# Antibody substitutions against a Linum HMA domain-containing protein

The target, an HMA domain-containing protein from Linum, possibly a single domain of it: MTLQKRIVFKLHFNCEKSQSKALQIAAGTEGVNFVGLEGECKEYLVVVGDRVNPEKLTINLRKKLKMVELLSVDTEDSD

The starting antibody Fv, numbered sequentially along its heavy (H:) and light (L:) chains: VH: QVQLQQSDAELVKPGASVKISCKASGYTSPSLRIHWAKQKPEQGLEWIGYIDIYSGSTKYNEKFKGKATLTADKSSSTAYMQLNSLTSEDSAVYFCKRFYPIHWGQGTTLTVSS VL: DIQMTQSPASLSVSVGETVTITCRASENILRLLAWYQQKQGKSPQLLVYAASRLADGVPSRFSGSGSGTQYSLKINSLQSEDFGSYYCQHLYTGSTTFGGGTRLEIK

Predicted complex (target, then binder):
Amino acid sequence: MTLQKRIVFKLHFNCEKSQSKALQIAAGTEGVNFVGLEGECKEYLVVVGDRVNPEKLTINLRKKLKMVELLSVDTEDSD
Amino acid sequence: QVQLQQSDAELVKPGASVKISCKASGYTSPSLRIHWAKQKPEQGLEWIGYIDIYSGSTKYNEKFKGKATLTADKSSSTAYMQLNSLTSEDSAVYFCKRFYPIHWGQGTTLTVSS
Amino acid sequence: DIQMTQSPASLSVSVGETVTITCRASENILRLLAWYQQKQGKSPQLLVYAASRLADGVPSRFSGSGSGTQYSLKINSLQSEDFGSYYCQHLYTGSTTFGGGTRLEIK
């Protein structure tokens, strides 16, 4: 049984450089299966992964990016 | 600009079933998770469950398993909630809502009357 | 499932007073908490997200605070349009729940 977490962040400084860096950091995180940008202005970073730690990912994002905010964490079955 | 438009109020008899819709518009993302909540007159909000319109993935509050069934039509970006075996306890306003950004539908009033 | 305990259930106050509403979660929710205002016959409206960030257009007399399991909504210098019902909701885990609500009434 694979239990995936869906984690959503808001990127307050939402430029192409910040978007690219957010995707890089999230994709490099252990357990991550999907990263993407959502929202009308691509201001939401969506991360889906197995056993991903939302607090650690938040800390890592904030090391490289200004004003990243954790918005939600969900558990999702993947089939 | 995401908007959530719900279907019109319903008046139904006990024992019947009803299907309430929630159409999302202005959406450009590949994922759309729609949550549902119930509010009886002058009472609080209860979470029913969610459906992801694109994957079909659902999750239910245990209290509502067997009462509510969540489905979706991906091509029209519409979520549906069917309520079965209706009783007067099901009379309420039902809201659909999205988590990010947080948006609420306008609500659908269900009246179950003999 | 995470239980949200909101207090008080109702409050009768005068315009100009300061009000604090609290929500306690049964476990750490990582500040993933929203506050809503609901007027009679209307949908809930977002006031605060991420525990302390004001939604667009919300007056600065509203403020949210808290971390871990304890969260508060404060309304300074109450205005007549602030009367209504208030709810918290956690956005941590898929089985999200609401606080029981607070009805704020004119004294």

All structures and binding effects described here were computed, and however plausible, they remain unmeasured predictions.

## L:Y49F

The starting design served as the template. Its framework residue L:Tyr49, which lay against target Leu71, was changed to phenylalanine. The result was a large predicted loss.

The variant could not be placed on the target with confidence. Phenylalanine keeps the ring and lacks only the hydroxyl, so the hydroxyl probably mattered, although the contact with Leu71 did not explain why.

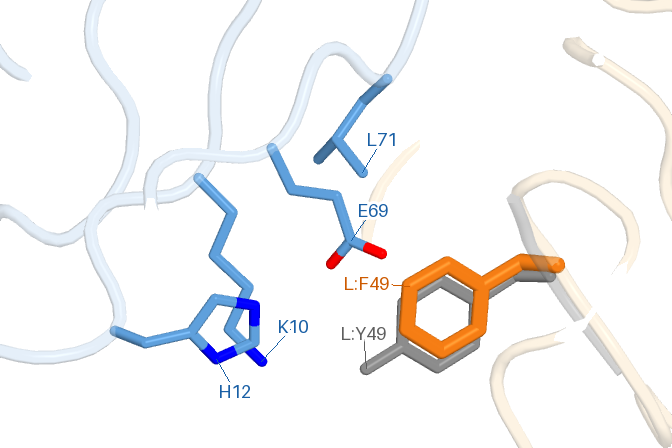
L:Y49F laid onto the template's pose near target Lys10, His12, Glu69 and Leu71, with the old side chain gray, the new one orange and target residues blue. Throughout, dashed lines are the polar contacts of just the one model drawn; only those that persist from model to model count as bonds in the text.

## H:P101R

In CDR-H3, arginine replaced H:Pro101, which rested on target Tyr44. This variant came out far behind in the prediction.

No reliable bound structure emerged. Proline is compact and restricts the backbone, whereas arginine is long, flexible and charged, so the substitution may have both loosened the loop and crowded the contact.

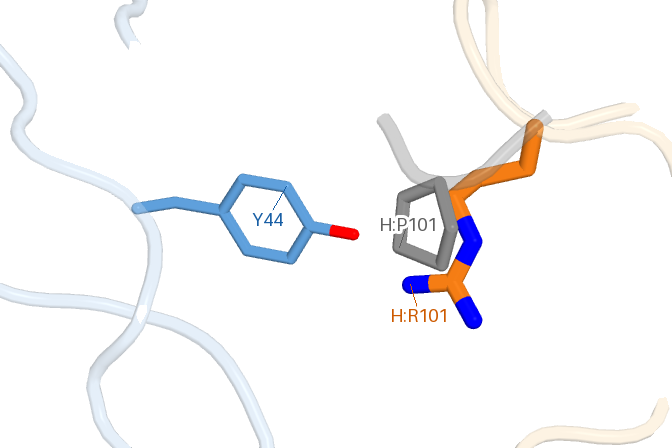
H:P101R laid onto the template's pose beside target Tyr44.

## H:R33I

H:Arg33 in CDR-H1 formed salt bridges with target Asp74 and Glu76, while also sitting near the like charge of target Arg6. With isoleucine in its place, the design was far inferior by the score.

Its binding geometry was uncertain. A hydrocarbon side chain cannot pair with carboxylates, and losing both salt bridges probably outweighed any relief from repulsion by Arg6.

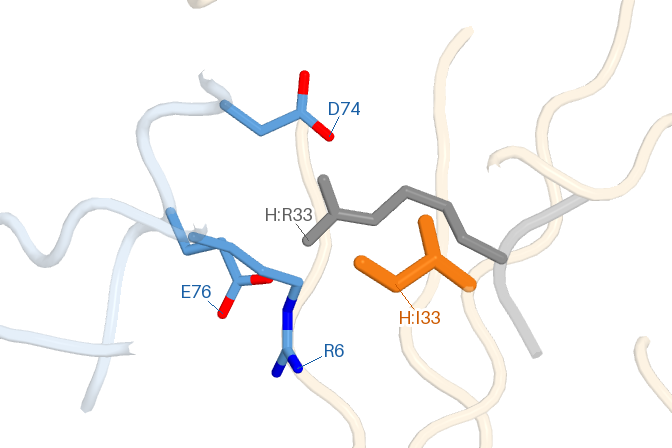
H:R33I with target Arg6, Asp74 and Glu76.

## H:S31D

H:Ser31, also in CDR-H1, hydrogen-bonded to target Arg6 and was replaced by aspartate. A predicted loss followed.

The model did not settle on a dependable complex. Aspartate might seem a natural partner for arginine, but target Glu38 was also nearby. Repulsion from that residue may have made a charged group less suitable than a neutral hydroxyl.

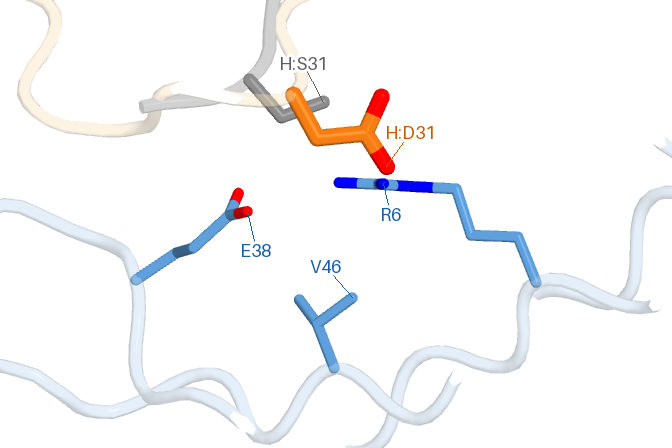
H:S31D laid onto the template's pose near target Arg6, Glu38 and Val46.

## H:R33H

Histidine was substituted for H:Arg33, the CDR-H1 partner of target Asp74 and Glu76. The predicted loss was large.

The variant's placement was unreliable. Histidine can form hydrogen bonds, but it is shorter than arginine and mostly uncharged at neutral pH. Polarity alone was apparently insufficient for this acidic pair.

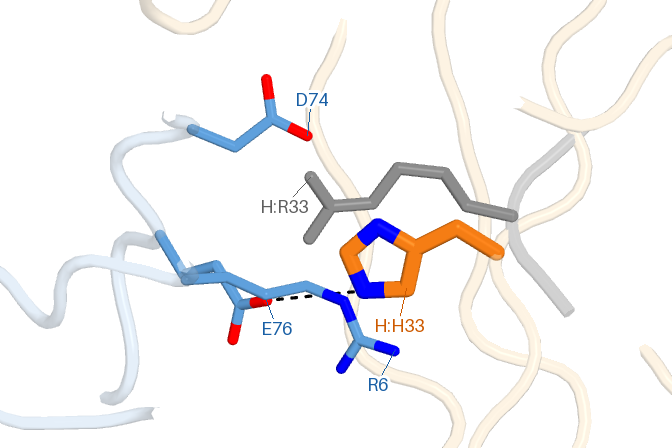
H:R33H with target Arg6, Asp74 and Glu76.

## H:R33E

Glutamate reversed the charge of H:Arg33, which lay between target Arg6 and its salt-bridge partners, target Asp74 and Glu76. In the prediction, the variant fell far behind the template.

Again the complex was poorly defined. Glutamate could in principle attract Arg6, but would face two acids. All three replacements of H:Arg33 pointed to a need for a long, positively charged side chain.

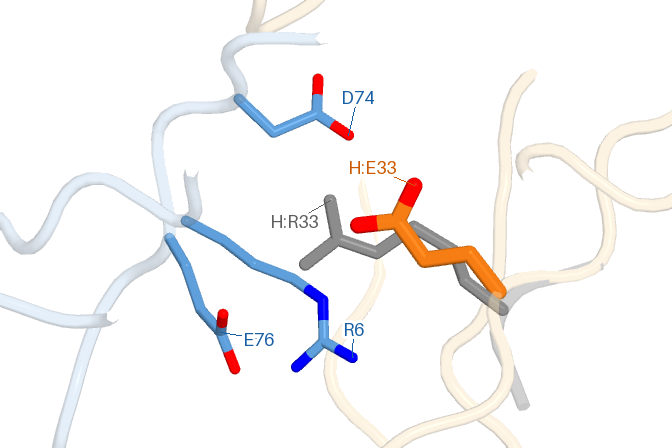
H:R33E laid onto the template's pose near target Arg6, Asp74 and Glu76.

## L:G94Q

L:Gly94 in CDR-L3 made a hydrogen bond through its backbone to target Asp74. Changing it to glutamine gave a variant that was inferior by the score.

No trustworthy contacts could be assigned. Even a backbone bond can depend on residue identity: glycine permits conformations that other residues resist, and glutamine may have reshaped the loop or lacked room.

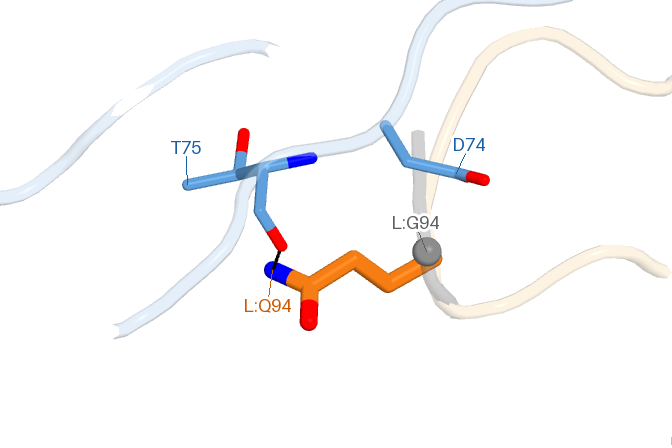
L:G94Q with target Asp74 and Thr75.

## L:L91I

Isoleucine replaced L:Leu91, a CDR-L3 residue whose backbone hydrogen-bonded to the backbone of target Val73. The variant came out behind in the prediction.

Its position on the target remained in doubt. The two residues are isomers, but isoleucine branches at the beta carbon, right beside the main chain. That bulk may have disturbed the pairing with the target's strand.

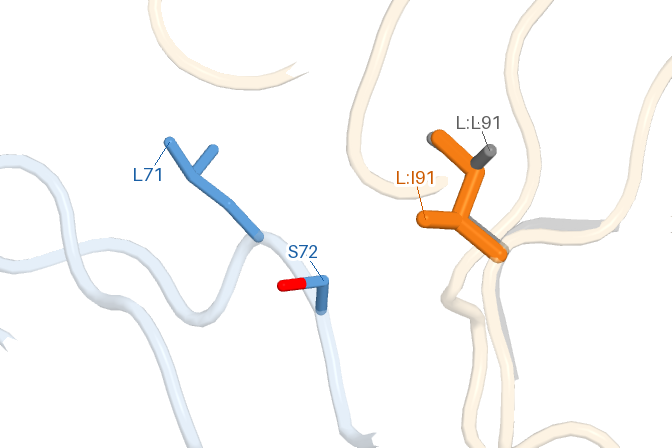
L:L91I with target Leu71 and Ser72.

## H:P101A

H:Pro101, the CDR-H3 residue against target Tyr44, was changed to alanine. This brought a predicted loss, though a smaller one than arginine had.

The bound arrangement was uncertain here too. Since both a small and a large replacement fared worse, proline's ring probably contributed something of its own, such as loop rigidity or a close fit to Tyr44.

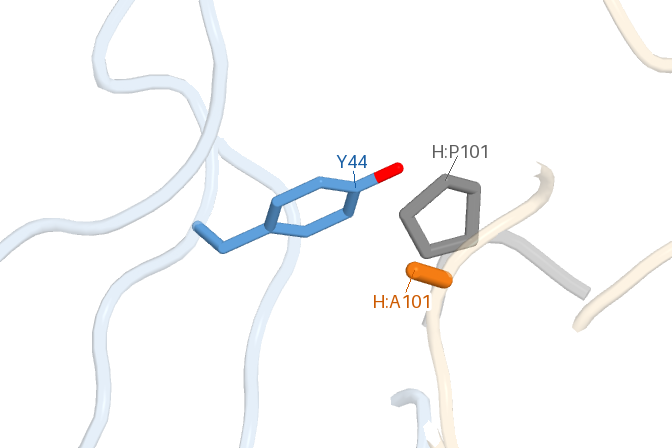
H:P101A beside target Tyr44.

## H:Y100F

H:Tyr100 in CDR-H3 hydrogen-bonded to target Arg6 and Glu38 and lay against target Val8. Phenylalanine at this position was inferior by the score.

The prediction offered no secure binding mode. Phenylalanine retained the rigid ring while giving up the hydroxyl, so it may have left the two charged residues beside a bulky group that offered neither a hydrogen bond nor a better fit.

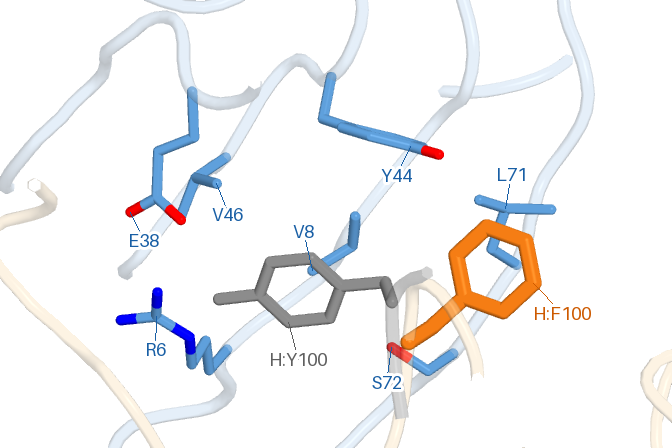
H:Y100F laid onto the template's pose among target Arg6, Val8, Glu38, Tyr44, Val46, Leu71 and Ser72.

## L:L32A

L:Leu32 in CDR-L1 pressed against target Leu70, Leu71, Ser72 and Val73, and was shortened to alanine. The outcome was a large predicted gain, and this variant became the template.

L:Ala32 only grazed Leu70, Leu71 and Ser72, but other contacts appeared. L:Leu30 now reached target Pro54 and Leu70, and L:Tyr49 hydrogen-bonded to target Lys10. Leucine had probably propped the light chain away from its best fit, showing how a well-connected residue can still be an obstacle. The new bond also suggested a role for the hydroxyl removed in L:Y49F.

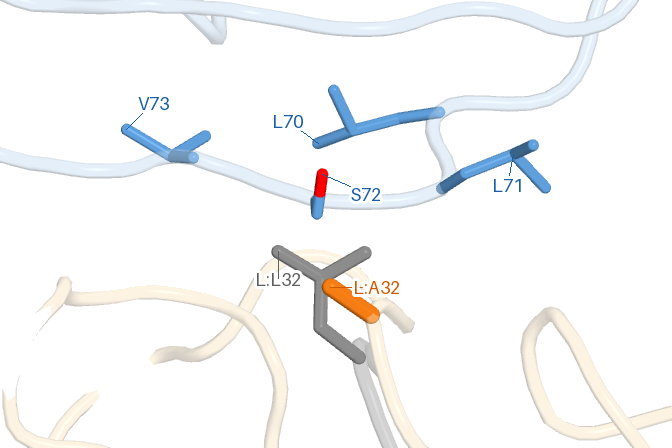
L:L32A with target Leu70, Leu71, Ser72 and Val73.

## L:L91F

In the new template, L:Leu91 touched target Ser72 and kept its backbone bond to target Val73. Phenylalanine here proved superior by the score and was carried forward alongside L:L32A.

L:Phe91 preserved both interactions, while H:Tyr50 gained contact with target Asp74 and H:Phe99 with Ser72. The benefit therefore seemed indirect. The ring, which adds bulk without isoleucine's beta branch, may have helped seat the neighboring heavy-chain residues.

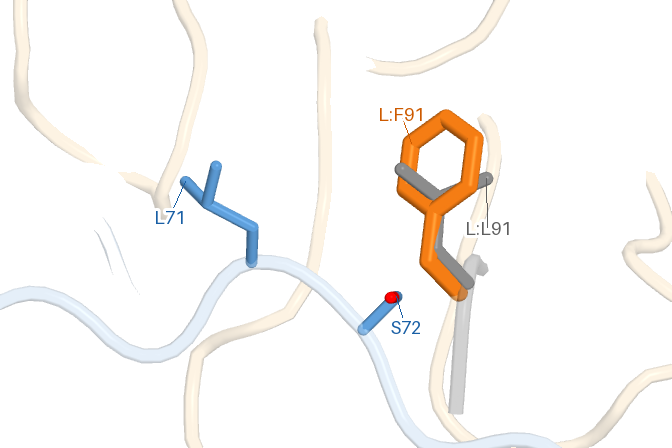
L:L91F with target Leu71 and Ser72.

## H:S31T

Threonine replaced H:Ser31, the CDR-H1 residue hydrogen-bonded to target Arg6. The variant was about level with the template in the prediction and was not retained.

H:Thr31 bonded to target Glu38 instead. A hydroxyl can accept a hydrogen bond from arginine or donate one to glutamate, so the exchange was plausibly an even one. Together with H:S31D, this suggested a preference for a small, neutral, polar residue.

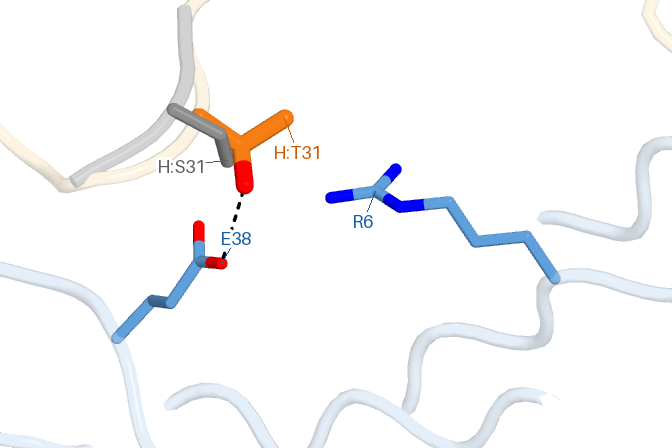
H:S31T with target Arg6 and Glu38.

## L:Y92L

L:Tyr92 in CDR-L3 lay against target Val73 and was changed to leucine. By the score, the variant was far inferior.

L:Leu92 still touched Val73, but L:Leu30 lost contact with target Pro54, and the backbone bond from L:Gly94 to target Asp74 disappeared. Tyrosine may have braced CDR-L1 and CDR-L3 in a way that the smaller leucine could not.

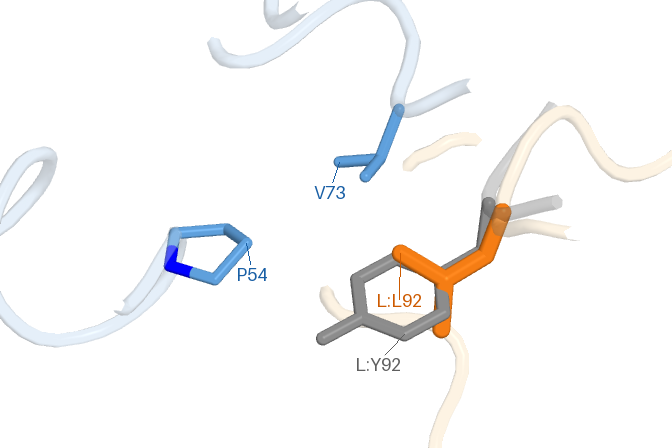
L:Y92L with target Pro54 and Val73.

## L:R31S

L:Arg31 in CDR-L1 sat near the like charge of target Arg62. Replacing it with serine left the prediction essentially unchanged, and the template was kept.

L:Ser31 made only glancing contact with target Leu70, and the bond between L:Gly94 and target Asp74 was lost. Either the repulsion had been weak or its removal was offset by that loss.

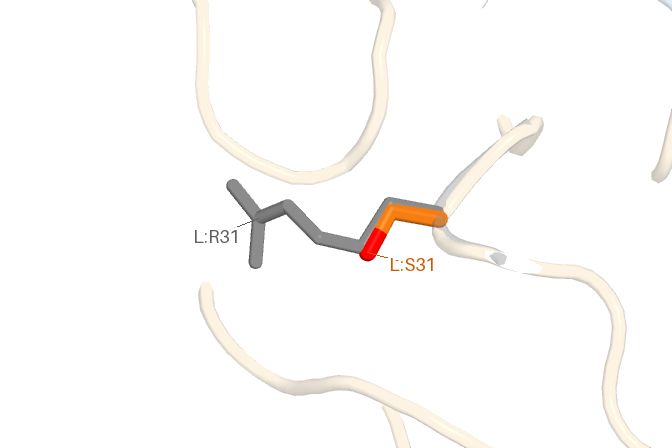
L:R31S, with no target residue near enough to be drawn.

## L:F91W

L:Phe91, which touched target Ser72 and paired with the backbone of target Val73, was enlarged to tryptophan. A large predicted loss resulted.

L:Trp91 kept those interactions and also reached target Leu71. However, H:Pro30 lost contact with target Glu38, H:Tyr50 with Asp74, and H:Phe99 with Ser72. The double ring probably exceeded the available space and displaced the heavy chain, undoing the contacts that phenylalanine had brought.

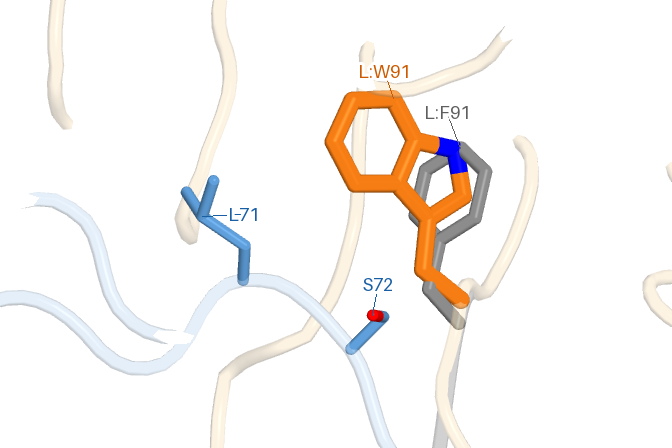
L:F91W with target Leu71 and Ser72.

## H:Y100M

By now H:Tyr100 lay against target Val8, Glu38 and Tyr44, and still hydrogen-bonded to target Arg6 and Glu38. With methionine there, the variant came out ahead in the prediction and became the template.

H:Met100 gave up the hydrogen bonds, kept the three packing contacts and added target Val46. H:Phe99 gained contact with Val8 and L:Thr93 with target Val73, although L:Gly94 lost its bond to target Asp74. The flexible chain probably fitted this largely hydrophobic patch well enough to repay the lost bonds. Rigid phenylalanine had apparently offered no such compensation, though it was tried on an earlier template.

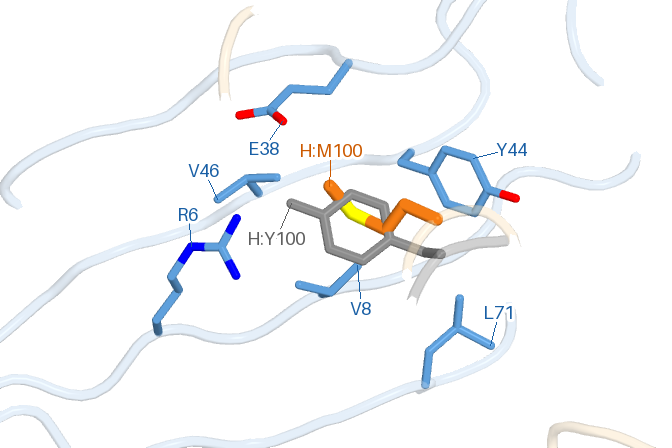
H:Y100M among target Arg6, Val8, Glu38, Tyr44, Val46 and Leu71.

## The final design

The best design combined L:L32A, L:L91F and H:Y100M. It was far superior to the start by the score, and its interface was predicted with confidence.

Its sequence: VH: QVQLQQSDAELVKPGASVKISCKASGYTSPSLRIHWAKQKPEQGLEWIGYIDIYSGSTKYNEKFKGKATLTADKSSSTAYMQLNSLTSEDSAVYFCKRFMPIHWGQGTTLTVSS VL: DIQMTQSPASLSVSVGETVTITCRASENILRALAWYQQKQGKSPQLLVYAASRLADGVPSRFSGSGSGTQYSLKINSLQSEDFGSYYCQHFYTGSTTFGGGTRLEIK

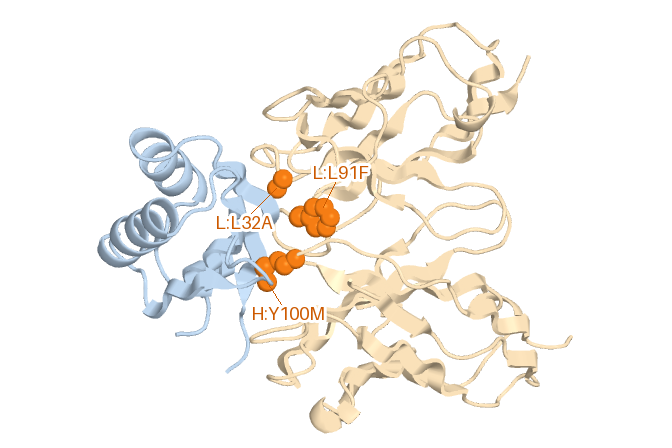
The whole final complex, with the target pale blue, the binder pale orange and the side chains that differ from the start as orange spheres.

## What this target wants from a binder

The predictions favored a close fit along the target strand from Glu69 to Glu76. L:Phe91 and L:Thr93 paired with the backbone of Val73, and L:Tyr92 covered that residue. This arrangement did best with a small side chain at L:32, phenylalanine at L:91, tyrosine at L:92 and glycine at L:94. The strand's acids called for positive partners: H:Arg33 for Asp74 and Glu76, joined in the final model by H:Lys59 at Asp74 and L:Arg53 at Glu69, neither of which was varied.

On the neighboring strands, the predictions favored flexible, hydrophobic methionine at H:100 against target Val8, Tyr44 and Val46, with proline following at H:101. Hydroxyls suited the charged borders, with serine or threonine at H:31 near target Arg6 and Glu38, and tyrosine at L:49 for target Lys10.

The predictions argued against leucine's bulk at L:32, isoleucine or tryptophan at L:91, an acid at H:31, and losing the positive charge at H:33. They also discouraged trading either L:Tyr49 or H:Tyr100 for phenylalanine. Across the interface, they favored side chains that let both antibody chains sit well on the target, even when the substituted residue itself touched less.